# An antibody Fv against a TACK group thioesterase

Target thioesterase: MTFKVGEVFSRRYFVEKIHSAKHIGSGDVDVLSTPSMILFMEETCRLHAEKYLSRNETTVGIHVDVYHVKAAPIESEVEVIAKLINIDGKRLTYYVEVIWNQMVIGYGIHDRYIVDRSKFLEKLRKTVGR

Starting Fv: VH: QVQLQESGPGLVKPSETLSLTCTVSGFSVSEDFWHWVRQAPGKGLEWLGVIFLKGVTMYNTPFTSRLTISVDTSKNQFSLKLSSVTAADTAVYYCARSEDGGPLHWGQGTLVTVSS VL: EIVLTQSPDFQSVTPKEKVTITCRASQSVYAYLHWYQQKPDQSPKLLIKHASTLHSGIPSRFSGSGSGTDFTLTINSLEAEDAATYYCQQNLFATVTFGQGTKLEIK

A model of the two together, with the target as the first chain:
């Protein structure tokens, strides 16, 4: 399986009350929270990467640099669009945008790192002393 | 009011590096998207590349080997370097700002001639 | 890469007529399409942003429509000062392409 720089992947998300700034505590109004927007961005990138990984591989998020520039209401649908813009060994860099009402409401960069699933968990277990 | 001013030599010799600076006033170069666009005499508009997030760059494919765009936040400037120029690189060079997904806000443009 | 194709490349028009210029994108750009007017020896001037929003200070005879892949700039009742070259431009995904341009001349 081969990653291609320039490839675009998108997903739609329904903004529920559980995603609101009020529910999460990052604000006091019922609009899409910044943490939930970032969750949608990260999931979209993770699912894109999974199309090309072997069964024993996964990715972990290692960098997020995004702006949340417009509010979106709860009970609405947003679209997350991710473009793979760089591959450096096991490091994948995505440019991501979130669209609501035909306007970008958030954008930025997300990096993921390809890991062997079992080796990653074993390394963590040793760090915790288990 | 956001203002963009291109500066640099108007004449560059073939095989040398074309270097331009855009000075930004009324807005921080650390925000938004900062573009270079050129237009050869009698031709259409050609996008060269963009810099944003204080260092993330994307270049138009034909220029990836010759083009460097950089930002200097302390001077509120961003710059273009185009190496190994030929007569085909003679053009008016524009710097521009955009919001994500927004239109370009253009500078005045500066003519650069590549000639012996 | 997203390619924008304008039609027509050139049009000679009579004052007071309605002019329509089209821009077709090779894939959806949503509403991230903008229109510019350029006169000789001048920088491009923004007319329409986000497909249909008239920029401040632009005469109301200019309008834009469309979304996705098919976009239209309309000049209702052309004036002599509208003789220029017109460009569409997209910037989805932080990258930019321009249409090849449409030159309007007055008969």
């Amino acid at each position: 399986m081969t990653f291609k720089v320039g490839e675009v992947f998108s997903r739609r998300y329904f903004v529920e009350k559980i995603h609101s700034a009020k529910h999460i505590g990052s604000g006091d109004v019922d609009v899409l929270s910044t943490p939930s927007m970032i969750l949608f961005m990260e999931e979209t990138c993770r699912l894109h990467a999974e199309k090309y990984l072997s069964r024993n591989e996964t990715t972990v998020g290692i960098h997020v640099d995004v702006y949340h520039v417009k509010a979106a209401p709860i009970e609405s649908e947003v679209e997350v669009i991710a473009k793979l813009i760089n591959i450096d060994g096991k490091r994948l860099t995505y440019y991501v945008e979130v669209i609501w009402n035909q306007m970008v409401i958030g954008y930025g960069i997300h990096d993921r790192y390809i890991v062997d699933r079992s080796k990653f968990l074993e390394k963590l277990r040793k760090t915790v002393g288990r | 009011q956001v203002q963009l001013q291109e500066s640099g030599p108007g004449l560059v010799k073939p095989s040398e590096t074309l270097s331009l600076t855009c000075t930004v006033s009324g807005f921080s170069v650390s925000e938004d998207f900062w573009h270079w666009v050129r237009q050869a005499p009698g031709k259409g508009l050609e996008w060269l590349g963009v810099i944003f997030l204080k260092g993330v760059t994307m270049y138009n494919t034909p220029f990836t080997s010759r083009l460097t765009i950089s930002v200097d936040t302390s001077k509120n400037q961003f710059s273009l370097k185009l190496s190994s120029v030929t007569a085909a690189d003679t053009a008016v060079y524009y710097c521009a700002r955009s919001e994500d997904g927004g239109p370009l806000h253009w500078g005045q443009g500066t003519l650069v001639t590549v000639s012996s | 890469e997203i390619v924008l194709t304008q039609s027509p490349d050139f049009q000679s028009v009579t004052p007071k007529e309605k002019v329509t210029i089209t821009c077709r994108a090779s894939q959806s750009v949503y509403a991230y399409l903008h229109w510019y007017q350029q006169k000789p020896d001048q920088s491009p001037k923004l007319l329409i942003k986000h497909a249909s929003t008239l920029h401040s200070g632009i005469p109301s005879r200019f309008s834009g429509s469309g979304s996705g892949t098919d976009f239209t700039l309309t000049i209702n009742s052309l004036e002599a000062e509208d003789a220029a070259t017109y460009y569409c431009q997209q910037n989805l995904f932080a990258t930019v392409t321009f249409g090849q341009g449409t030159k309007l001349e007055i008969k």

The site lay mainly on β-strands of the thioesterase. It presented three tyrosines (Tyr67, Tyr95 and Tyr107), two acids (Glu79 and Glu97) and a spread of nonpolar side chains, with Gln102 in an adjoining loop.

Binder residues are marked VH or VL throughout, and unmarked residues belong to the target. Numbering runs sequentially along each chain. Each mutant was made from, and compared with, the best design so far, called the template. All structures and binding outcomes were computed, and none was measured.

## 1. VH L53T with VL L92R

This pair amounted to a predicted downgrade in binding. In the template, VH Leu53 of CDR-H2 lay against Tyr67 and Ile109, while VL Leu92 of CDR-L3 only grazed Glu97. The mutant could not be placed reliably on the target. Threonine offers less nonpolar surface and arginine adds bulk and charge, so either could have been responsible. Neither was kept.

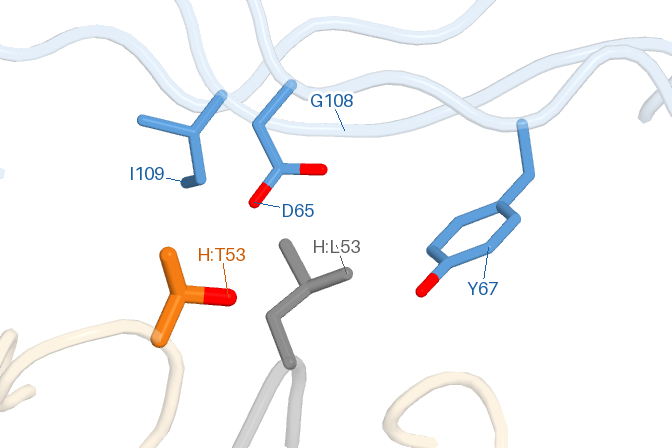
VH L53T beside Asp65, Tyr67, Gly108 and Ile109, with the old side chain gray, the new one orange and target residues blue. Dashes in these pictures mark polar contacts in a single prediction; the text follows the consensus of the predictions, so the two can differ.

## 2. VL Y30W

For the VL Y30W mutant, the modelled interface bound worse. VL Tyr30 of CDR-L1 had hydrogen-bonded to Glu79 and rested on Ile81 and Ile99. Tryptophan gave no dependable pose, perhaps because its larger ring could not reproduce that arrangement. Tyrosine stayed.

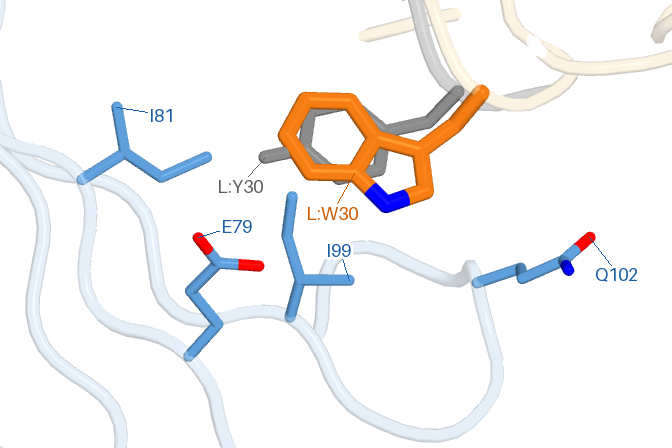
VL Y30W with target Glu79, Ile81, Ile99 and Gln102.

## 3. VL A31H

Computationally, the Fv carrying VL A31H bound comparably to the template. Alanine at this CDR-L1 position scarcely reached Gln102, whereas histidine lay against it and formed a hydrogen bond. Meanwhile VL Tyr30 lost contact with Ile81, which may have offset the gain. The template was unchanged.

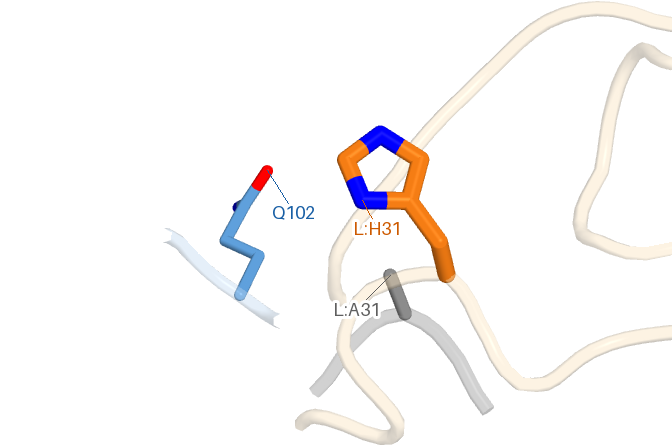
VL A31H beside target Gln102.

## 4. VH F33L

The VH F33L substitution reduced predicted affinity. VH Phe33 of CDR-H1 had packed against Tyr107, and with leucine no convincing complex emerged. Leucine is hydrophobic but lacks the broad, flat face that probably suited the target's ring. It was set aside.

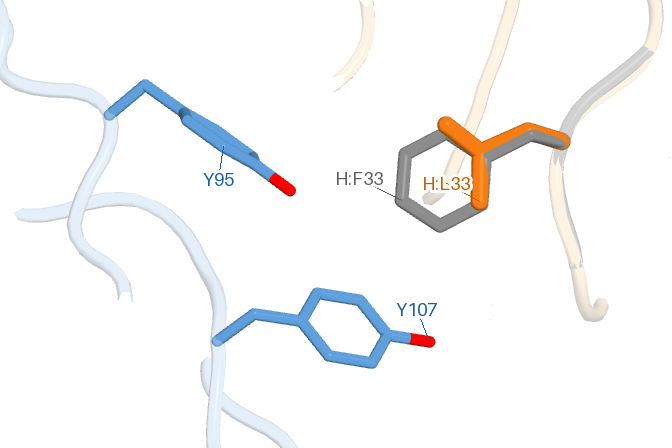
VH F33L laid onto the template's pose, with target Tyr95 and Tyr107.

## 5. VL H50V with VL A94I

The prediction classed this pair as affinity-reducing. VL His50 of CDR-L2 had touched Met103, and VL Ala94 of CDR-L3 had sat against Tyr95. The mutant's placement was uncertain. Valine may have fallen short of the methionine, or isoleucine may have crowded the tyrosine, but the effects could not be separated. Both were dropped.

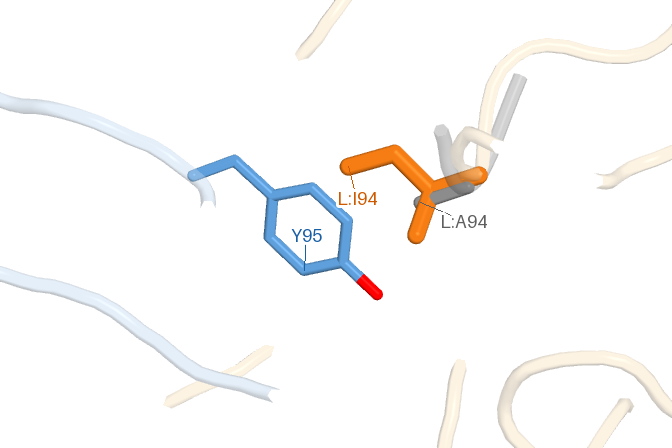
VL A94I beside target Tyr95.

## 6. VH F33I

VH F33I represented a downgrade in computed binding and was not retained. The ring contact with Tyr107 gave way to a complex too uncertain to interpret. As with leucine, an aliphatic side chain seemed an inadequate replacement for phenylalanine.

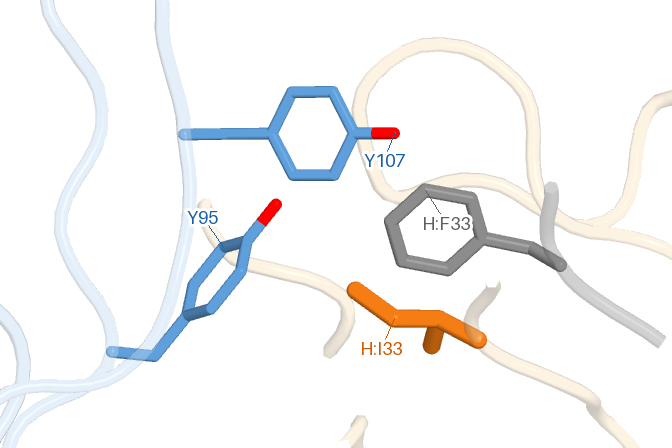
VH F33I with target Tyr95 and Tyr107.

## 7. VH F33H

With VH F33H, the interface was predicted to bind worse, and no reliable pose was found. Histidine could offer Tyr107 a flat ring, but a smaller and more polar one. Taken with leucine and isoleucine, it suggested that the position needed both aromatic shape and hydrophobic surface. Phenylalanine remained.

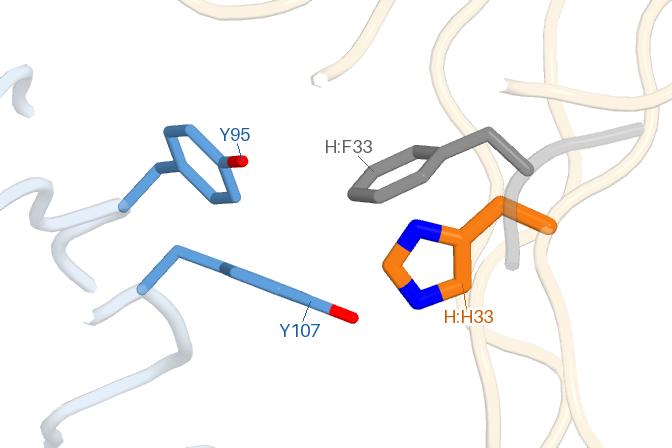
VH F33H laid onto the template's pose, with target Tyr95 and Tyr107.

## 8. VH F52L

In the calculations, the Fv carrying VH F52L compared unfavorably with the template. VH Phe52 of CDR-H2 had leaned on Tyr95, and leucine left the binding geometry unresolved. This target tyrosine may also have preferred an aromatic partner, and the phenylalanine was kept.

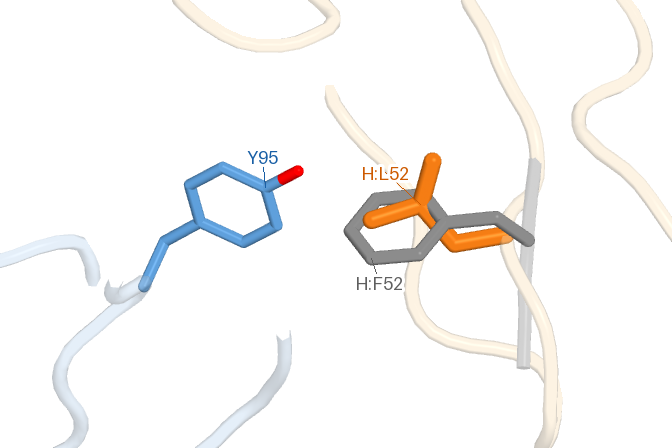
VH F52L laid onto the template's pose, beside target Tyr95.

## 9. VL Y30N

The VL Y30N substitution lowered expected affinity and was discarded. No trustworthy pose was obtained. Asparagine can form hydrogen bonds, but it was probably too short and polar to reach Glu79 while covering Ile81 and Ile99. A larger and a smaller residue had now both fared worse than tyrosine.

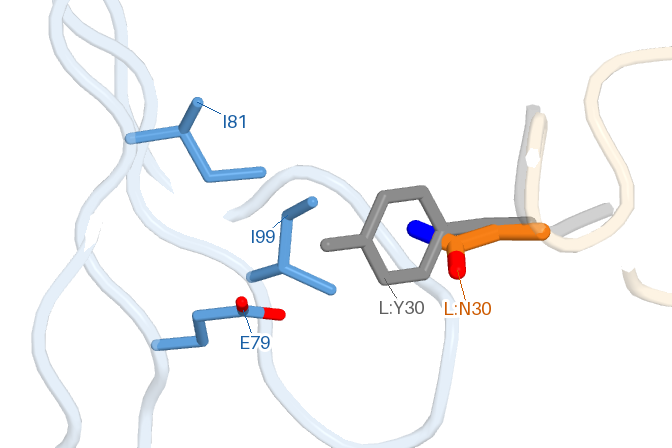
VL Y30N with target Glu79, Ile81 and Ile99.

## 10. VL Y32L

VL Y32L was a large upgrade to predicted binding. VL Tyr32 of CDR-L1 had contacted Met103 and Val104 and hydrogen-bonded to the Val104 backbone. Leucine kept only the packing against Val104, but other contacts appeared. VL Ala31 settled against Gln102 and made a backbone-to-backbone hydrogen bond with it, and VL Phe93 reached Ala82.

The smaller side chain plausibly let the loop seat more closely, outweighing its own lost contacts. This mutant became the template.

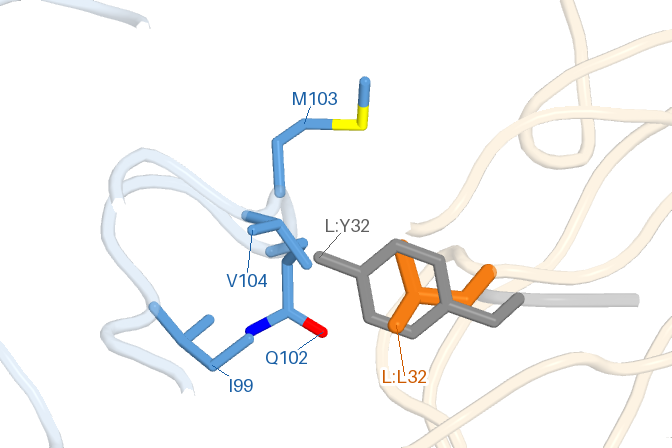
VL Y32L with target Ile99, Gln102, Met103 and Val104.

## 11. VH V56T with VL L32I

For this double mutant, modelled binding was far worse. The Fv shifted on the target. In CDR-H2, VH Val56 had covered Ile109, whereas threonine hydrogen-bonded to Arg12 and Glu79. VL Leu32 had met Val104, whereas isoleucine lay on Lys83 and Ile85. Packing of VL Tyr30 on Glu79 and of VL Ala31 on Gln102 was also lost.

A hydroxyl at a nonpolar contact, or β-branching in a closely seated loop, could have disfavored the earlier pose. Neither substitution was tested alone, and the template stood.

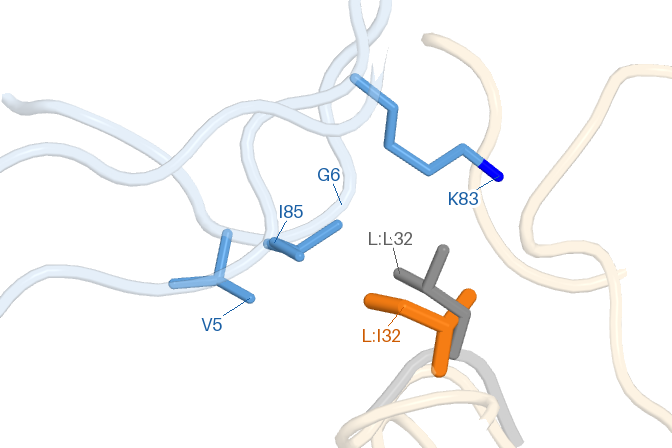
VL L32I, with the old binder laid onto the new pose, near target Val5, Gly6, Lys83 and Ile85.

## 12. VH D100V

VH D100V was computed to be affinity-enhancing. VH Asp100 of CDR-H3 had hydrogen-bonded to Tyr95 and touched Tyr107, but its negative charge lay close to Glu97. Valine retained the Tyr107 contact and added Val104, while VH Met58 lost touch with Ile85. Relief of charge repulsion, together with the new nonpolar contact, probably outweighed the lost hydrogen bond. The substitution was carried forward.

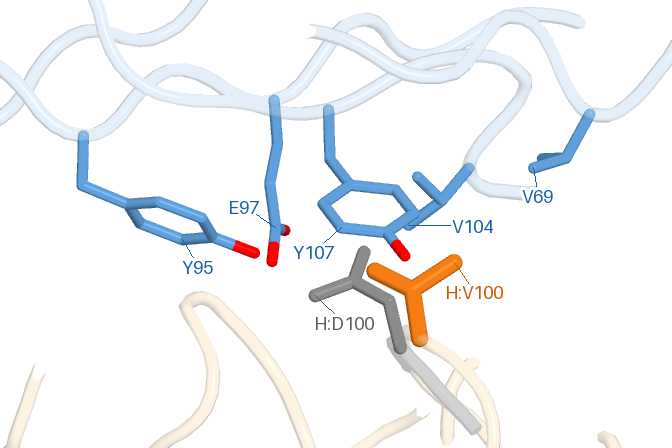
VH D100V with target Val69, Tyr95, Glu97, Val104 and Tyr107.

## 13. VH S28L with VL F93L

Computationally, the Fv carrying this pair bound more favorably than the template. VH position 28, in CDR-H1, made no lasting target contact as serine or leucine. In CDR-L3, VL Leu93 gave up phenylalanine's contact with Lys83 but kept Val8, Ile81, Tyr95 and Glu97, including a hydrogen bond from its backbone to Glu97. VH Val100 also gained contact with Glu97.

The contacts did not clearly explain the gain, and neither substitution could be credited alone. Both entered the template.

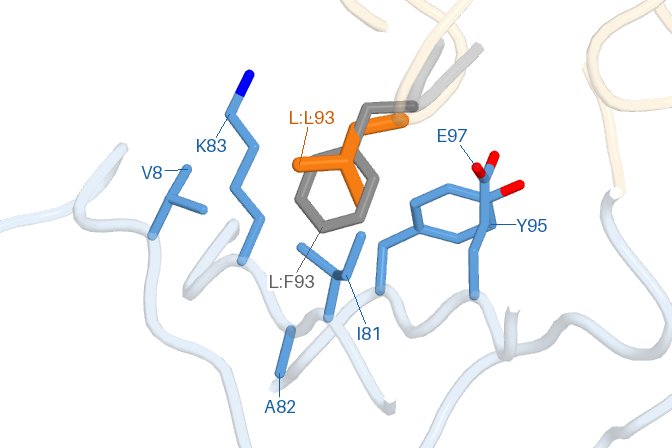
VL F93L with target Val8, Ile81, Ala82, Lys83, Tyr95 and Glu97.

## 14. VL Y30F

The VL Y30F substitution was about neutral for predicted affinity. Phenylalanine lost the hydrogen bond to Glu79 but still lay against Glu79, Ile81, Ile99 and Gln102. Set beside the earlier tryptophan and asparagine mutants, this implied that the six-membered ring mattered more than its hydroxyl. The template kept tyrosine.

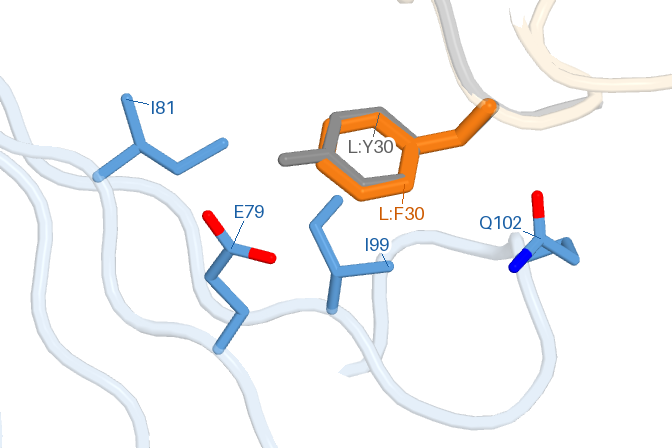
VL Y30F with target Glu79, Ile81, Ile99 and Gln102.

## 15. VH E99G

The prediction rated VH E99G as affinity-neutral. Neither glutamate nor glycine at this CDR-H3 position engaged the target consistently, which probably explained the indifference. The substitution was not adopted.

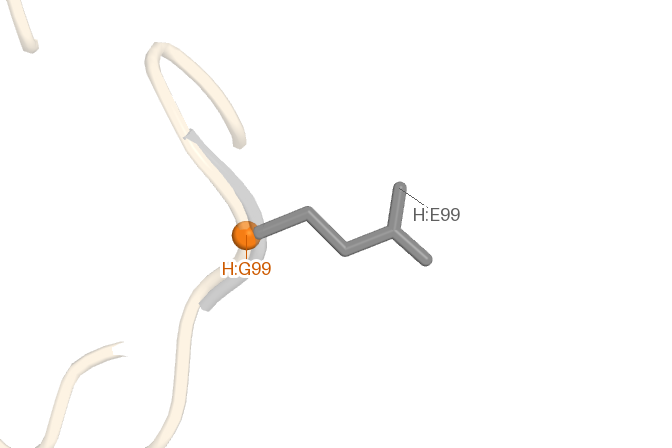
VH E99G, with no target residue near enough to be drawn.

## 16. VL A31S

VL A31S counted as a neutral change in modelled binding. Serine, like alanine, rested against Gln102 and shared a backbone-to-backbone hydrogen bond with it. That bond needs no side-chain group, so the hydroxyl apparently added little. Alanine was retained.

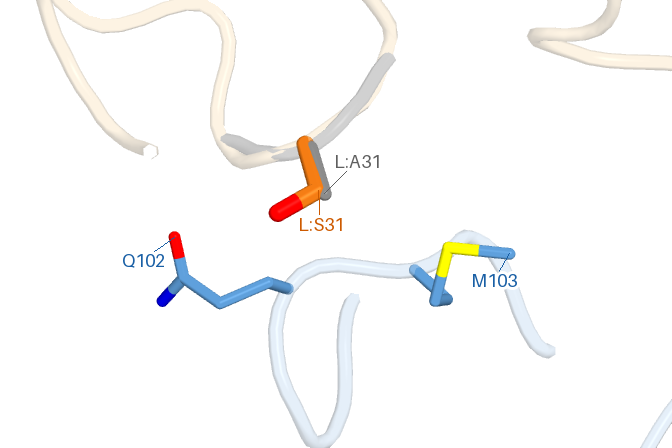
VL A31S with target Gln102 and Met103.

## The final design and the target's preferences

The best design overall combined VH S28L and D100V with VL Y32L and F93L. It was predicted to bind far better than the starting Fv, through a confidently modelled interface.

Final Fv: VH: QVQLQESGPGLVKPSETLSLTCTVSGFLVSEDFWHWVRQAPGKGLEWLGVIFLKGVTMYNTPFTSRLTISVDTSKNQFSLKLSSVTAADTAVYYCARSEVGGPLHWGQGTLVTVSS VL: EIVLTQSPDFQSVTPKEKVTITCRASQSVYALLHWYQQKPDQSPKLLIKHASTLHSGIPSRFSGSGSGTDFTLTINSLEAEDAATYYCQQNLLATVTFGQGTKLEIK

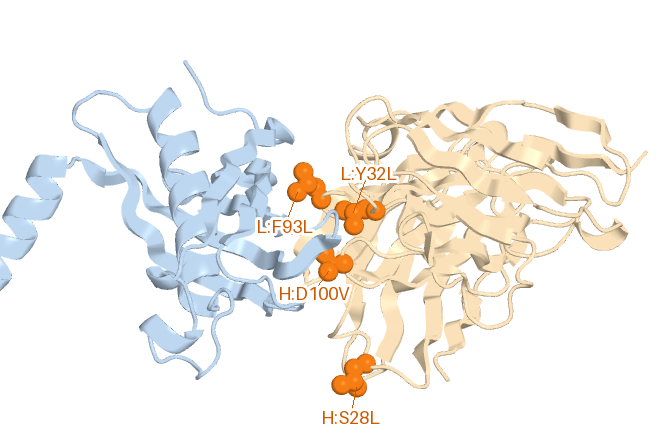
The final complex, with the target pale blue, the binder pale orange and side chains that differ from the start as orange spheres.

The predictions favored a largely nonpolar binding surface with aromatic rings at particular points: VH Phe33 against Tyr107, VH Phe52 against Tyr95, and tyrosine or phenylalanine at VL position 30 over Ile81 and Ile99. Around Val104 they favored aliphatic residues, VL Leu32 and VH Val100. Alanine or serine sufficed at VL position 31, whose backbone paired with that of Gln102.

Supporting contacts came from VH Leu53 and VH Val56 on Ile109, VL His50 on Met103, and VL Leu93 and VL Ala94, which met Tyr95 and bonded to Glu97 through their backbones. These positions were varied only in paired substitutions, so their individual needs remained less certain.

The predictions disfavored a negative charge beside Glu97, tyrosine at VL position 32, smaller replacements for the two VH phenylalanines, and tryptophan or asparagine at VL position 30. Overall, they appeared to reward well-fitted nonpolar surface more than additional side-chain hydrogen bonds.